Researcher: The target is hydrogenase maturation protease: MPLPPVLVLACGNPSRGDDALGPLLLERLQNWLDGAGLAAGFELIGDFQLQIEHALDLVGRHLVLFIDAGEQTAAPYVFRQARAAGAGAASPSTHALSPEAVLAVLPRIDHEAPPPAFVLCVRGESFALGEGLSAAASSHADAAFELLQFLCRAAERDVWLTRLGAGE

The starting minibinder is: SAVEELAEVVVVTRKAKRRLKEVLREAGGRPTPAQRAEIERLQALIEGDLGRRLEPQRAAVWAELDAQ

Folding the sequences together gives this model.
């Protein structure tokens, strides 16, 4: 099987309220891509949080989308570009890596520059263990999913750049 | 290499995560007691046993990067 050129990497713990937004959107996206006949161009990976091994998933990709949830994110979501962090920004002593840190690791373990990368951060309201998704987060997920459908219909860096700041 | 060894553990971990996703989808947010036990077992496997295998491999990759 050829390597899918687009990587979608969603993070969140589905057992912690609105932290389920990432996993939820990833599952909805997989189902939609299958139904739309677009699935071959995409690899969807979920995890609780970003780790150094996610830099391995970047190898050979044309385009990367990181998805997560944030309590401090403007509603309904923020869509932004991510660039590799400068030297020293990725620290082994931090608990979780940012998208910028993962991008910075790739050239250090491979000879290629990081692919163009973007972040979709969806506003969540409550992240308590054992909670279901809030009604507000469900509404924010619907808005974010409309953006995801647009992005995946035209998965090109220059098209994605035209949507920076969407949701704000 | 440290990177190859990490990649091997990641493959096993992703297989376990795929199974967890299947069980969560079948449960639909309302797991039966059997589904809850399987979810807990898989979470403990991923976060416990496989996480403990991942830690030295992650550390080895960081050590190689620091030596550059």
């Amino acid at each position: 099987m050829p390597l899918p050129p687009v990587l979608v990497l969603a993070c969140g713990n589905p057992s912690r309220g609105d932290d389920a937004l990432g996993p939820l959107l990833l599952e909805r996206l997989q189902n939609w891509l299958d139904g739309a006949g677009l699935a071959a161009g995409f690899e969807l990976i979920g995890d609780f949080q970003l780790q150094i091994e996610h830099a391995l998933d970047l190898v050979g990709r044309h385009l990367v989308l990181f998805i997560d949830a944030g309590e401090q994110t403007a509603a309904p979501y923020v869509f932004r570009q991510a660039r590799a962090a400068g030297a020293g920004a990725a620290s082994p002593s931090t608990h979780a890596l940012s998208p910028e840190a993962v991008l910075a690791v790739l050239p250090r373990i491979d000879h290629e520059a990081p692919p163009p990368a973007f972040v979709l951060c969806v506003r969540g309201e409550s992240f308590a263990l054992g909670e279901g998704l809030s009604a507000a987060a469900s509404s924010h997920a619907d808005a974010a999913f409309e953006l995801l459908q647009f992005l995946c219909r035209a998965a090109e860096r220059d098209v994605w750049l035209t949507r920076l700041g969407a949701g704000e | 290499s440290a990177v190859e060894e990490l990649a091997e553990v990641v493959v096993v971990t992703r297989k376990a995560k795929r199974r967890l996703k299947e069980v969560l989808r079948e449960a639909g947010g309302r797991p039966t007691p059997a589904q809850r036990a399987e979810i807990e077992r898989l979470q403990a496997l991923i976060e416990g046993d496989l996480g403990r295998r991942l830690e030295p491999q992650r550390a080895a990759v960081w050590a190689e990067l620091d030596a550059q």

Modeller: Every structure and outcome here is a computer prediction, with nothing measured in a lab.

Researcher: Can I order Gln68→Asp in the binder without worrying about losing binding?

Modeller: Yes, predicted binding holds steady. Gln68, at the binder's tail, hydrogen-bonds to the backbone of target Arg108, while Asp finds no lasting partner, so that bond seems dispensable. The starting sequence remains our template, the design we build on.

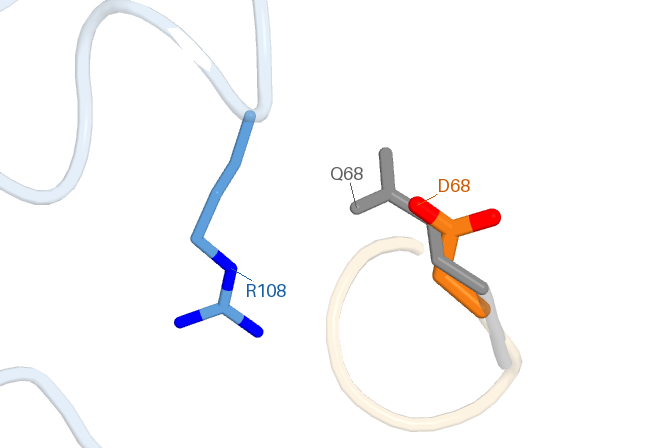
Gln68→Asp near target Arg108, with the old side chain gray, the new one orange and target residues blue. Throughout, dashed lines are the polar contacts of just the one model drawn; a bond that most other predictions lack is treated as absent in the text.

Researcher: Would Arg58→Glu hurt how this binder sticks to the target?

Modeller: Yes, it's predicted to hurt badly. Arg58, on helix 2, lies against target Gln51 and Ile52 and forms a salt bridge with Glu53. With Glu, the binder cannot be placed reliably, plausibly because attraction becomes repulsion.

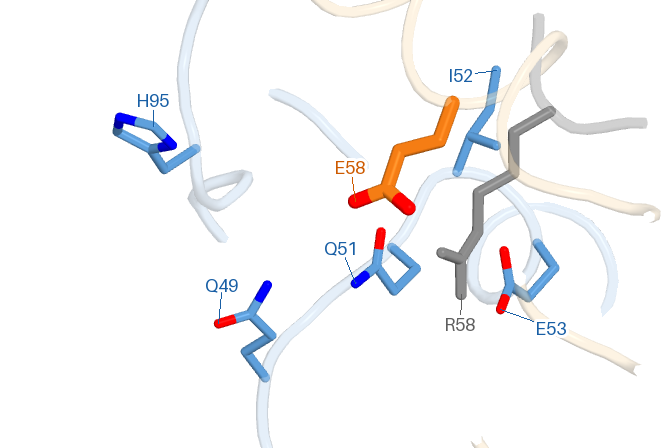
Arg58→Glu overlaid on the template's pose, with target Gln51, Ile52 and Glu53.

Researcher: Does Val3→Leu/Lys17→Ile/Gln43→Glu/Trp62→Leu make this a better binder?

Modeller: No, it's predicted to be much worse. Trp62 on helix 2 spans target Ile52, Pro92, Leu97 and Val105, whereas Leu only grazes Ile52. Position 3 moves from target Ile109 to Leu56, and the new residues at 17 and 43 make no lasting contact. Losing the broad ring is a likely cause, but the swaps aren't separated.

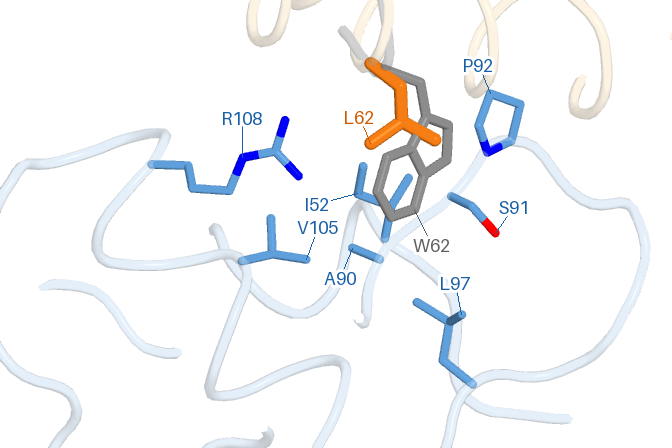
Trp62→Leu among target Ile52, Pro92, Leu97 and Val105.

Researcher: Gain, loss or no change from Val3→Thr?

Modeller: A predicted gain, and this becomes the template. At the start of helix 1, Val3 touches target Ile109, while the similarly sized but more polar Thr meets Leu56. That may seat the helix better.

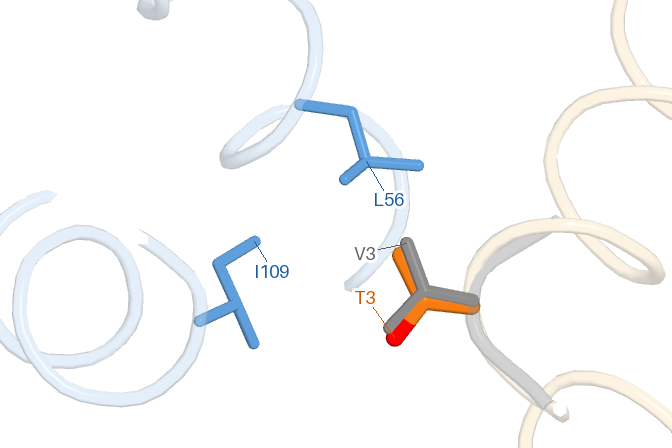
Val3→Thr with target Leu56 and Ile109.

Researcher: Can I order Val61→Phe without risking binding?

Modeller: No, expected binding drops sharply. Val61 on helix 2 touches target Ile52, and Phe also reaches Val105 and Ile109. Although contacts appear elsewhere too, binder Trp62 loses target Leu97 and Val105, suggesting that the added ring crowds its neighbour.

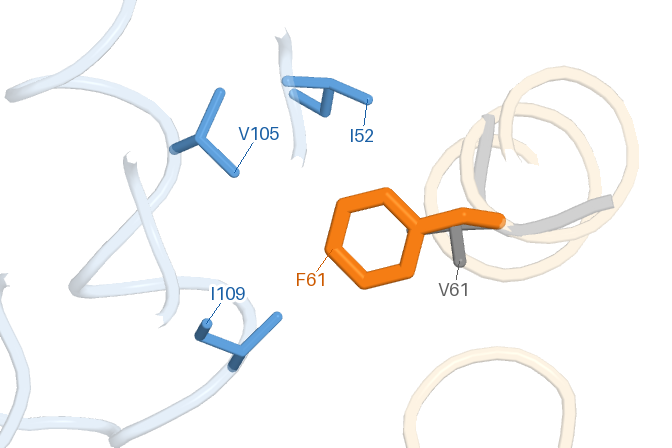
Val61→Phe with target Ile52, Val105 and Ile109.

Researcher: Would Lys17→Gln hurt binding?

Modeller: No, it's actually predicted to help, so the template takes it. Lys17 on helix 1 only brushes target Asp47, and Gln has no steady partner. Elsewhere, binder Leu6, Arg18 and Lys21 pick up target Leu56, Glu43 and Leu44 respectively, while Thr3, Trp62 and Gln68 give up contacts. The benefit looks indirect.

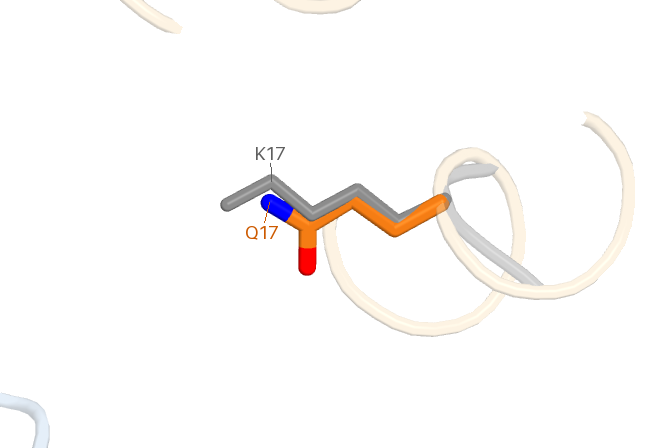
Lys17→Gln, with the earlier binder overlaid on the new pose and no target residue close enough to draw.

Researcher: Does Leu54→His make it a better binder?

Modeller: No, a far worse one in the prediction. Leu54 on helix 2 just skims target Glu53, yet His leaves the binder's placement uncertain. So faint a contact doesn't explain that, though Leu may support the binder's own fold.

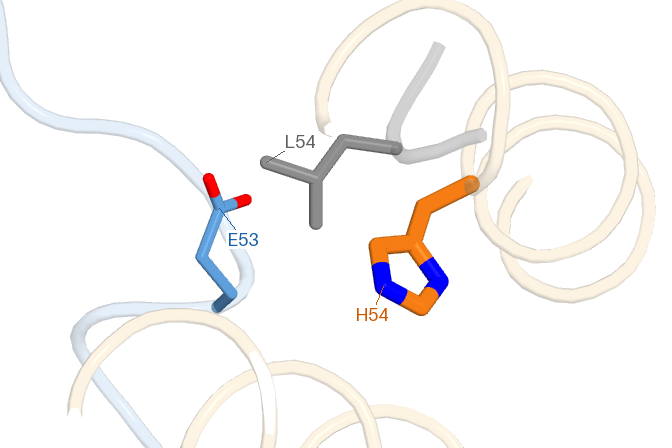
Leu54→His overlaid on the template's pose, near target Glu53.

Researcher: Gain, loss or no change from Val9→Leu?

Modeller: No change is predicted. Neither side chain at this helix 1 position engages the target, and the template keeps Val.

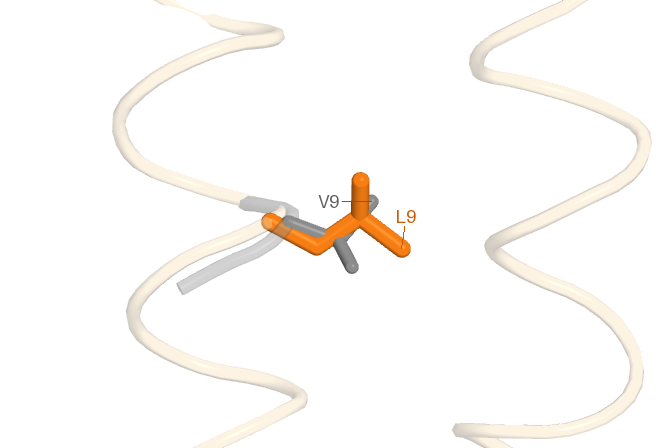
Val9→Leu, with no target residue close enough to draw.

Researcher: Can I safely order Asp66→Pro?

Modeller: No, modelled binding drops. Asp66, late in helix 2, lightly touches target Pro92. Pro gains a backbone hydrogen bond to target Arg108, but binder Leu65 loses its own, perhaps because proline distorts the helix end.

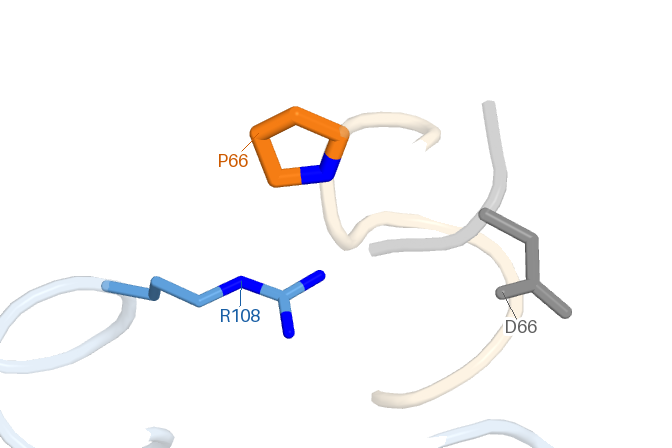
Asp66→Pro near target Arg108, with the earlier binder overlaid on the new pose.

Researcher: Would Asp66→Ile hurt?

Modeller: Yes, it's predicted to hurt. Ile sits more fully against target Pro92 than Asp does, so the contacts don't account for the loss. Extra hydrophobic contact is no guarantee of improvement.

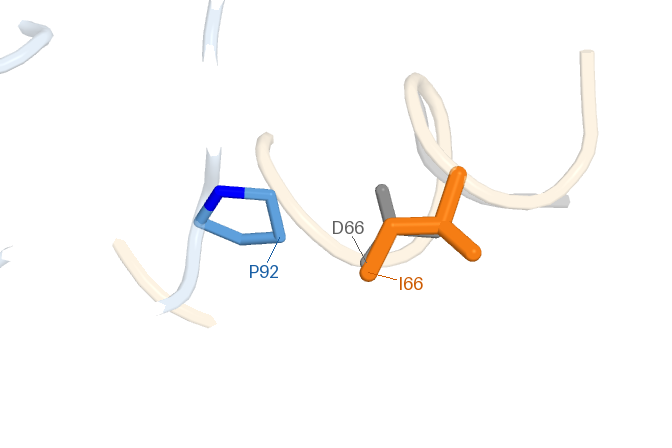
Asp66→Ile beside target Pro92.

Researcher: Does Arg58→Asn make a better binder?

Modeller: No, predicted binding is much worse. Arg lies along target Gln51, Ile52 and Glu53, pairing with the last, while the Asn design has no dependable placement. Asn is neutral, so losing Arg's reach and charge seems damaging even without repulsion.

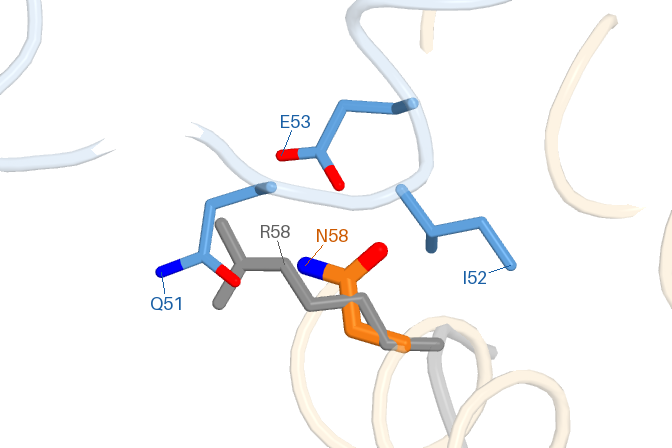
Arg58→Asn overlaid on the template's pose, with target Gln51, Ile52 and Glu53.

Researcher: Gain, loss or no change from Thr3→Phe/Lys21→Glu/Leu45→Glu/Asp66→Ala?

Modeller: A large predicted loss. Thr3 touches target Ile109 in this template, and Phe adds Leu56. Position 21 loses its hydrogen bond to the backbone of target Leu44, position 66 leaves target Pro92, and position 45 stays out of contact. The binder shifts, and its Leu65 comes off target Ile109. No single swap can be blamed.

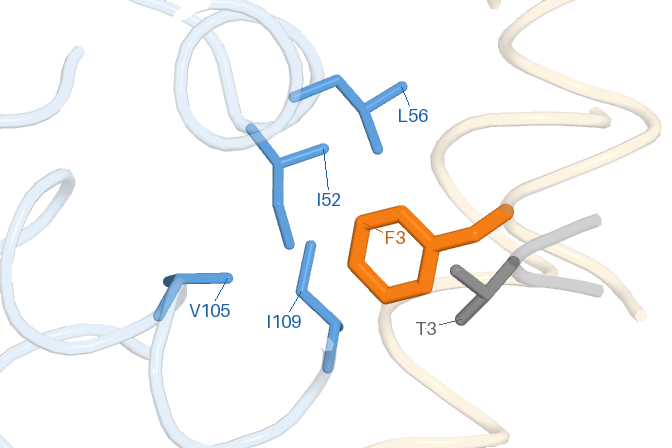
Thr3→Phe with target Ile52, Leu56, Val105 and Ile109.

Researcher: Can I order Glu5→Lys/Gln43→Arg/Pro56→Val/Glu64→Asp without losing binding?

Modeller: Yes, binding is expected to improve, and all four enter the template. None of these positions holds a target contact before or after. Binder Thr3 moves from target Ile109 to Leu56 and Gln68 regains the backbone of target Arg108, while binder Arg18 and Lys21 lose their polar links. Added positive charge may suit the acidic target, or removing proline may steady helix 2, but neither idea is tested alone.

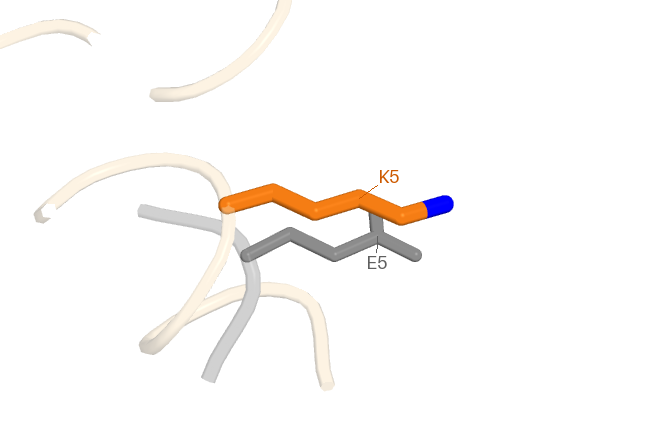
Glu5→Lys, with no target residue close enough to draw.

Researcher: Would Arg14→Tyr/Arg58→Glu/Trp62→Tyr/Asp66→Tyr hurt how it sticks?

Modeller: Yes, it's predicted to hurt severely, leaving no trustworthy binding position. The swaps remove the arginines that pair with target Asp57 and Glu53, along with the Trp covering target Ile52, Ala90, Ser91, Pro92 and Leu97. Asp66 has only glancing contacts. Arg58→Glu might suffice, given its earlier effect alone.

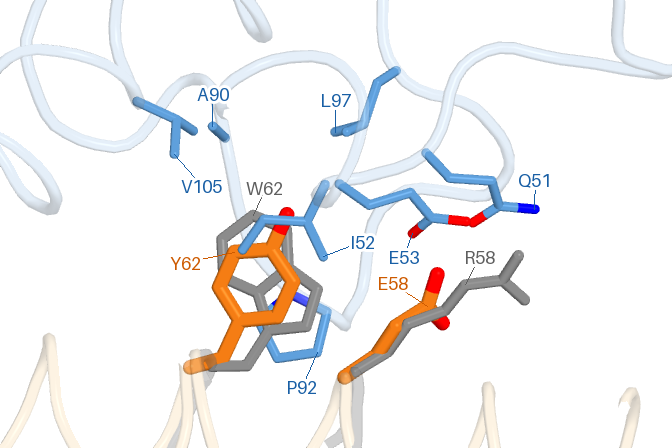
Trp62→Tyr and Arg58→Glu overlaid on the template's pose, with target Ile52, Glu53, Pro92 and Leu97.

Researcher: Does Arg14→Tyr alone make a better binder?

Modeller: No, it's modelled as far worse. Arg14 on helix 1 rests against target Ile45 and forms a salt bridge with Asp57. With Tyr the placement becomes unreliable, probably because a neutral ring cannot replace that charge pair.

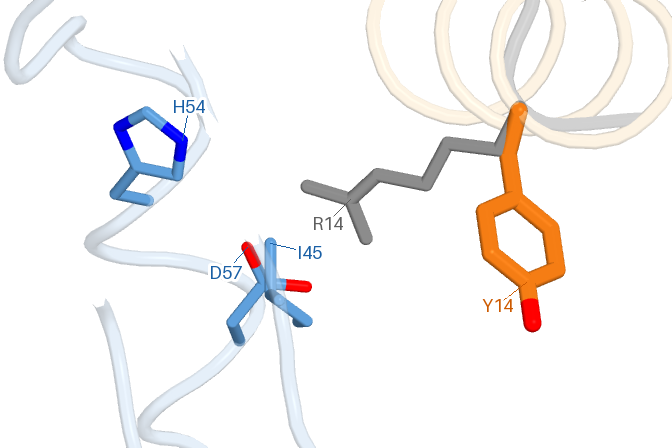
Arg14→Tyr overlaid on the template's pose, with target Ile45, His54 and Asp57.

Researcher: Gain, loss or no change from Arg58→Thr?

Modeller: A predicted loss. Thr keeps target Ile52 but gives up Gln51 and the Glu53 salt bridge, while binder Thr3 moves to target Ile109. The drop is milder than with Glu or Asn, possibly because Thr's methyl group preserves some packing, though the template differs too.

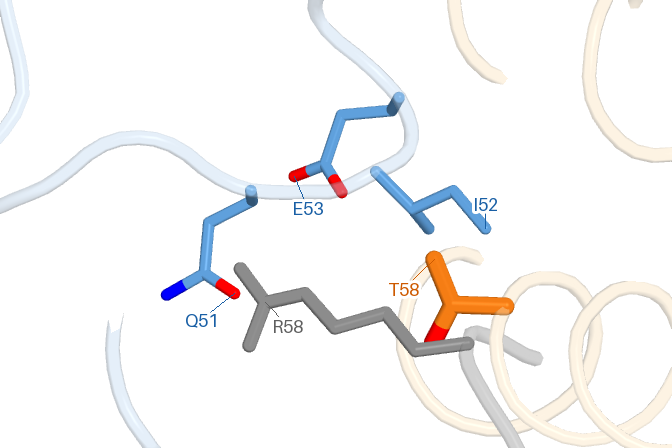
Arg58→Thr with target Gln51, Ile52 and Glu53.

Researcher: Can I order Leu65→Thr without worrying?

Modeller: No, predicted binding falls steeply. Leu65 on helix 2 nestles against target Arg108 and Ile109, and its backbone hydrogen-bonds to Arg108. Thr keeps only the Arg108 packing, and binder Gln68 loses its bond as well. Thr seems too short and polar for this spot.

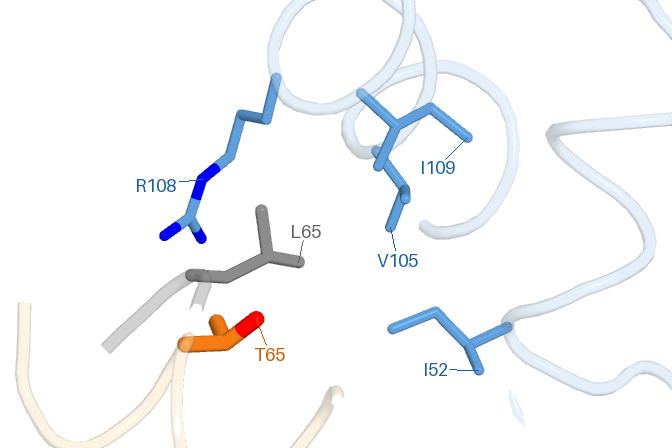
Leu65→Thr with target Ile52, Val105, Arg108 and Ile109.

Researcher: Would Leu65→Ile hurt?

Modeller: No, it's predicted to have no real effect. Ile preserves the backbone bond and the contacts with target Arg108 and Ile109, suggesting that hydrophobic bulk matters more than branching. The template keeps Leu.

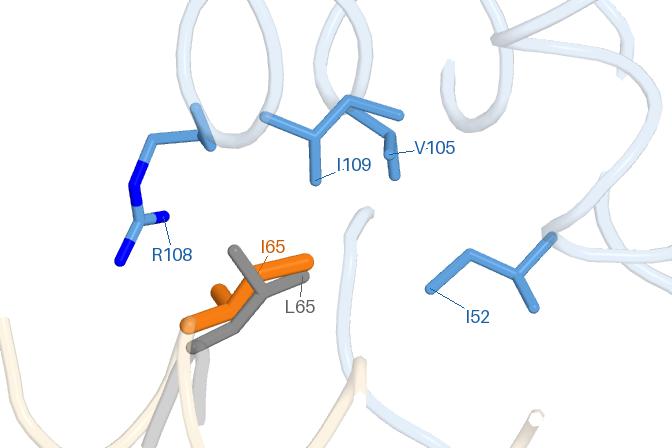
Leu65→Ile with target Ile52, Val105, Arg108 and Ile109.

Researcher: Which design comes out best overall?

Modeller: The one carrying Val3→Thr/Glu5→Lys/Lys17→Gln/Gln43→Arg/Pro56→Val/Glu64→Asp. It is predicted to be far better than the start, with a confidently modelled interface.

Its sequence is: SATEKLAEVVVVTRKAQRRLKEVLREAGGRPTPAQRAEIERLRALIEGDLGRRLEVQRAAVWADLDAQ

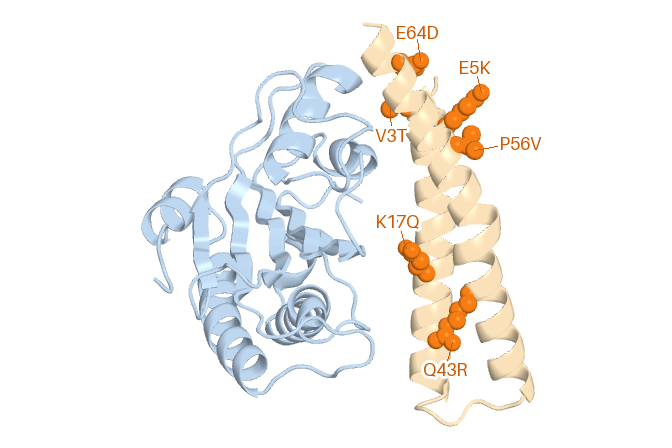
The final complex, with the target pale blue, the binder pale orange and side chains that differ from the start as orange spheres.

Researcher: What does this target want from a binder?

Modeller: The predictions favor arginines at binder positions 14 and 58, paired with target Asp57 and Glu53. They also favor a hydrophobic face on helix 2: compact Val61 against target Ile52, broad Trp62 reaching from there to target Pro92 and Leu97, and Leu or Ile at 65 against target Arg108 and Ile109. The case for Trp is less direct, since it is never swapped alone. On helix 1, Thr is preferred to Val at position 3 near target Leu56, while binder Leu6 and Val10 lie against target Glu53.

The changes to avoid are replacing either arginine, putting a bulky ring at 61, a small polar residue at 65, His at 54, or Pro or Ile at 66. Positions with little or no target contact are worth exploring, since swaps there can also improve predicted binding.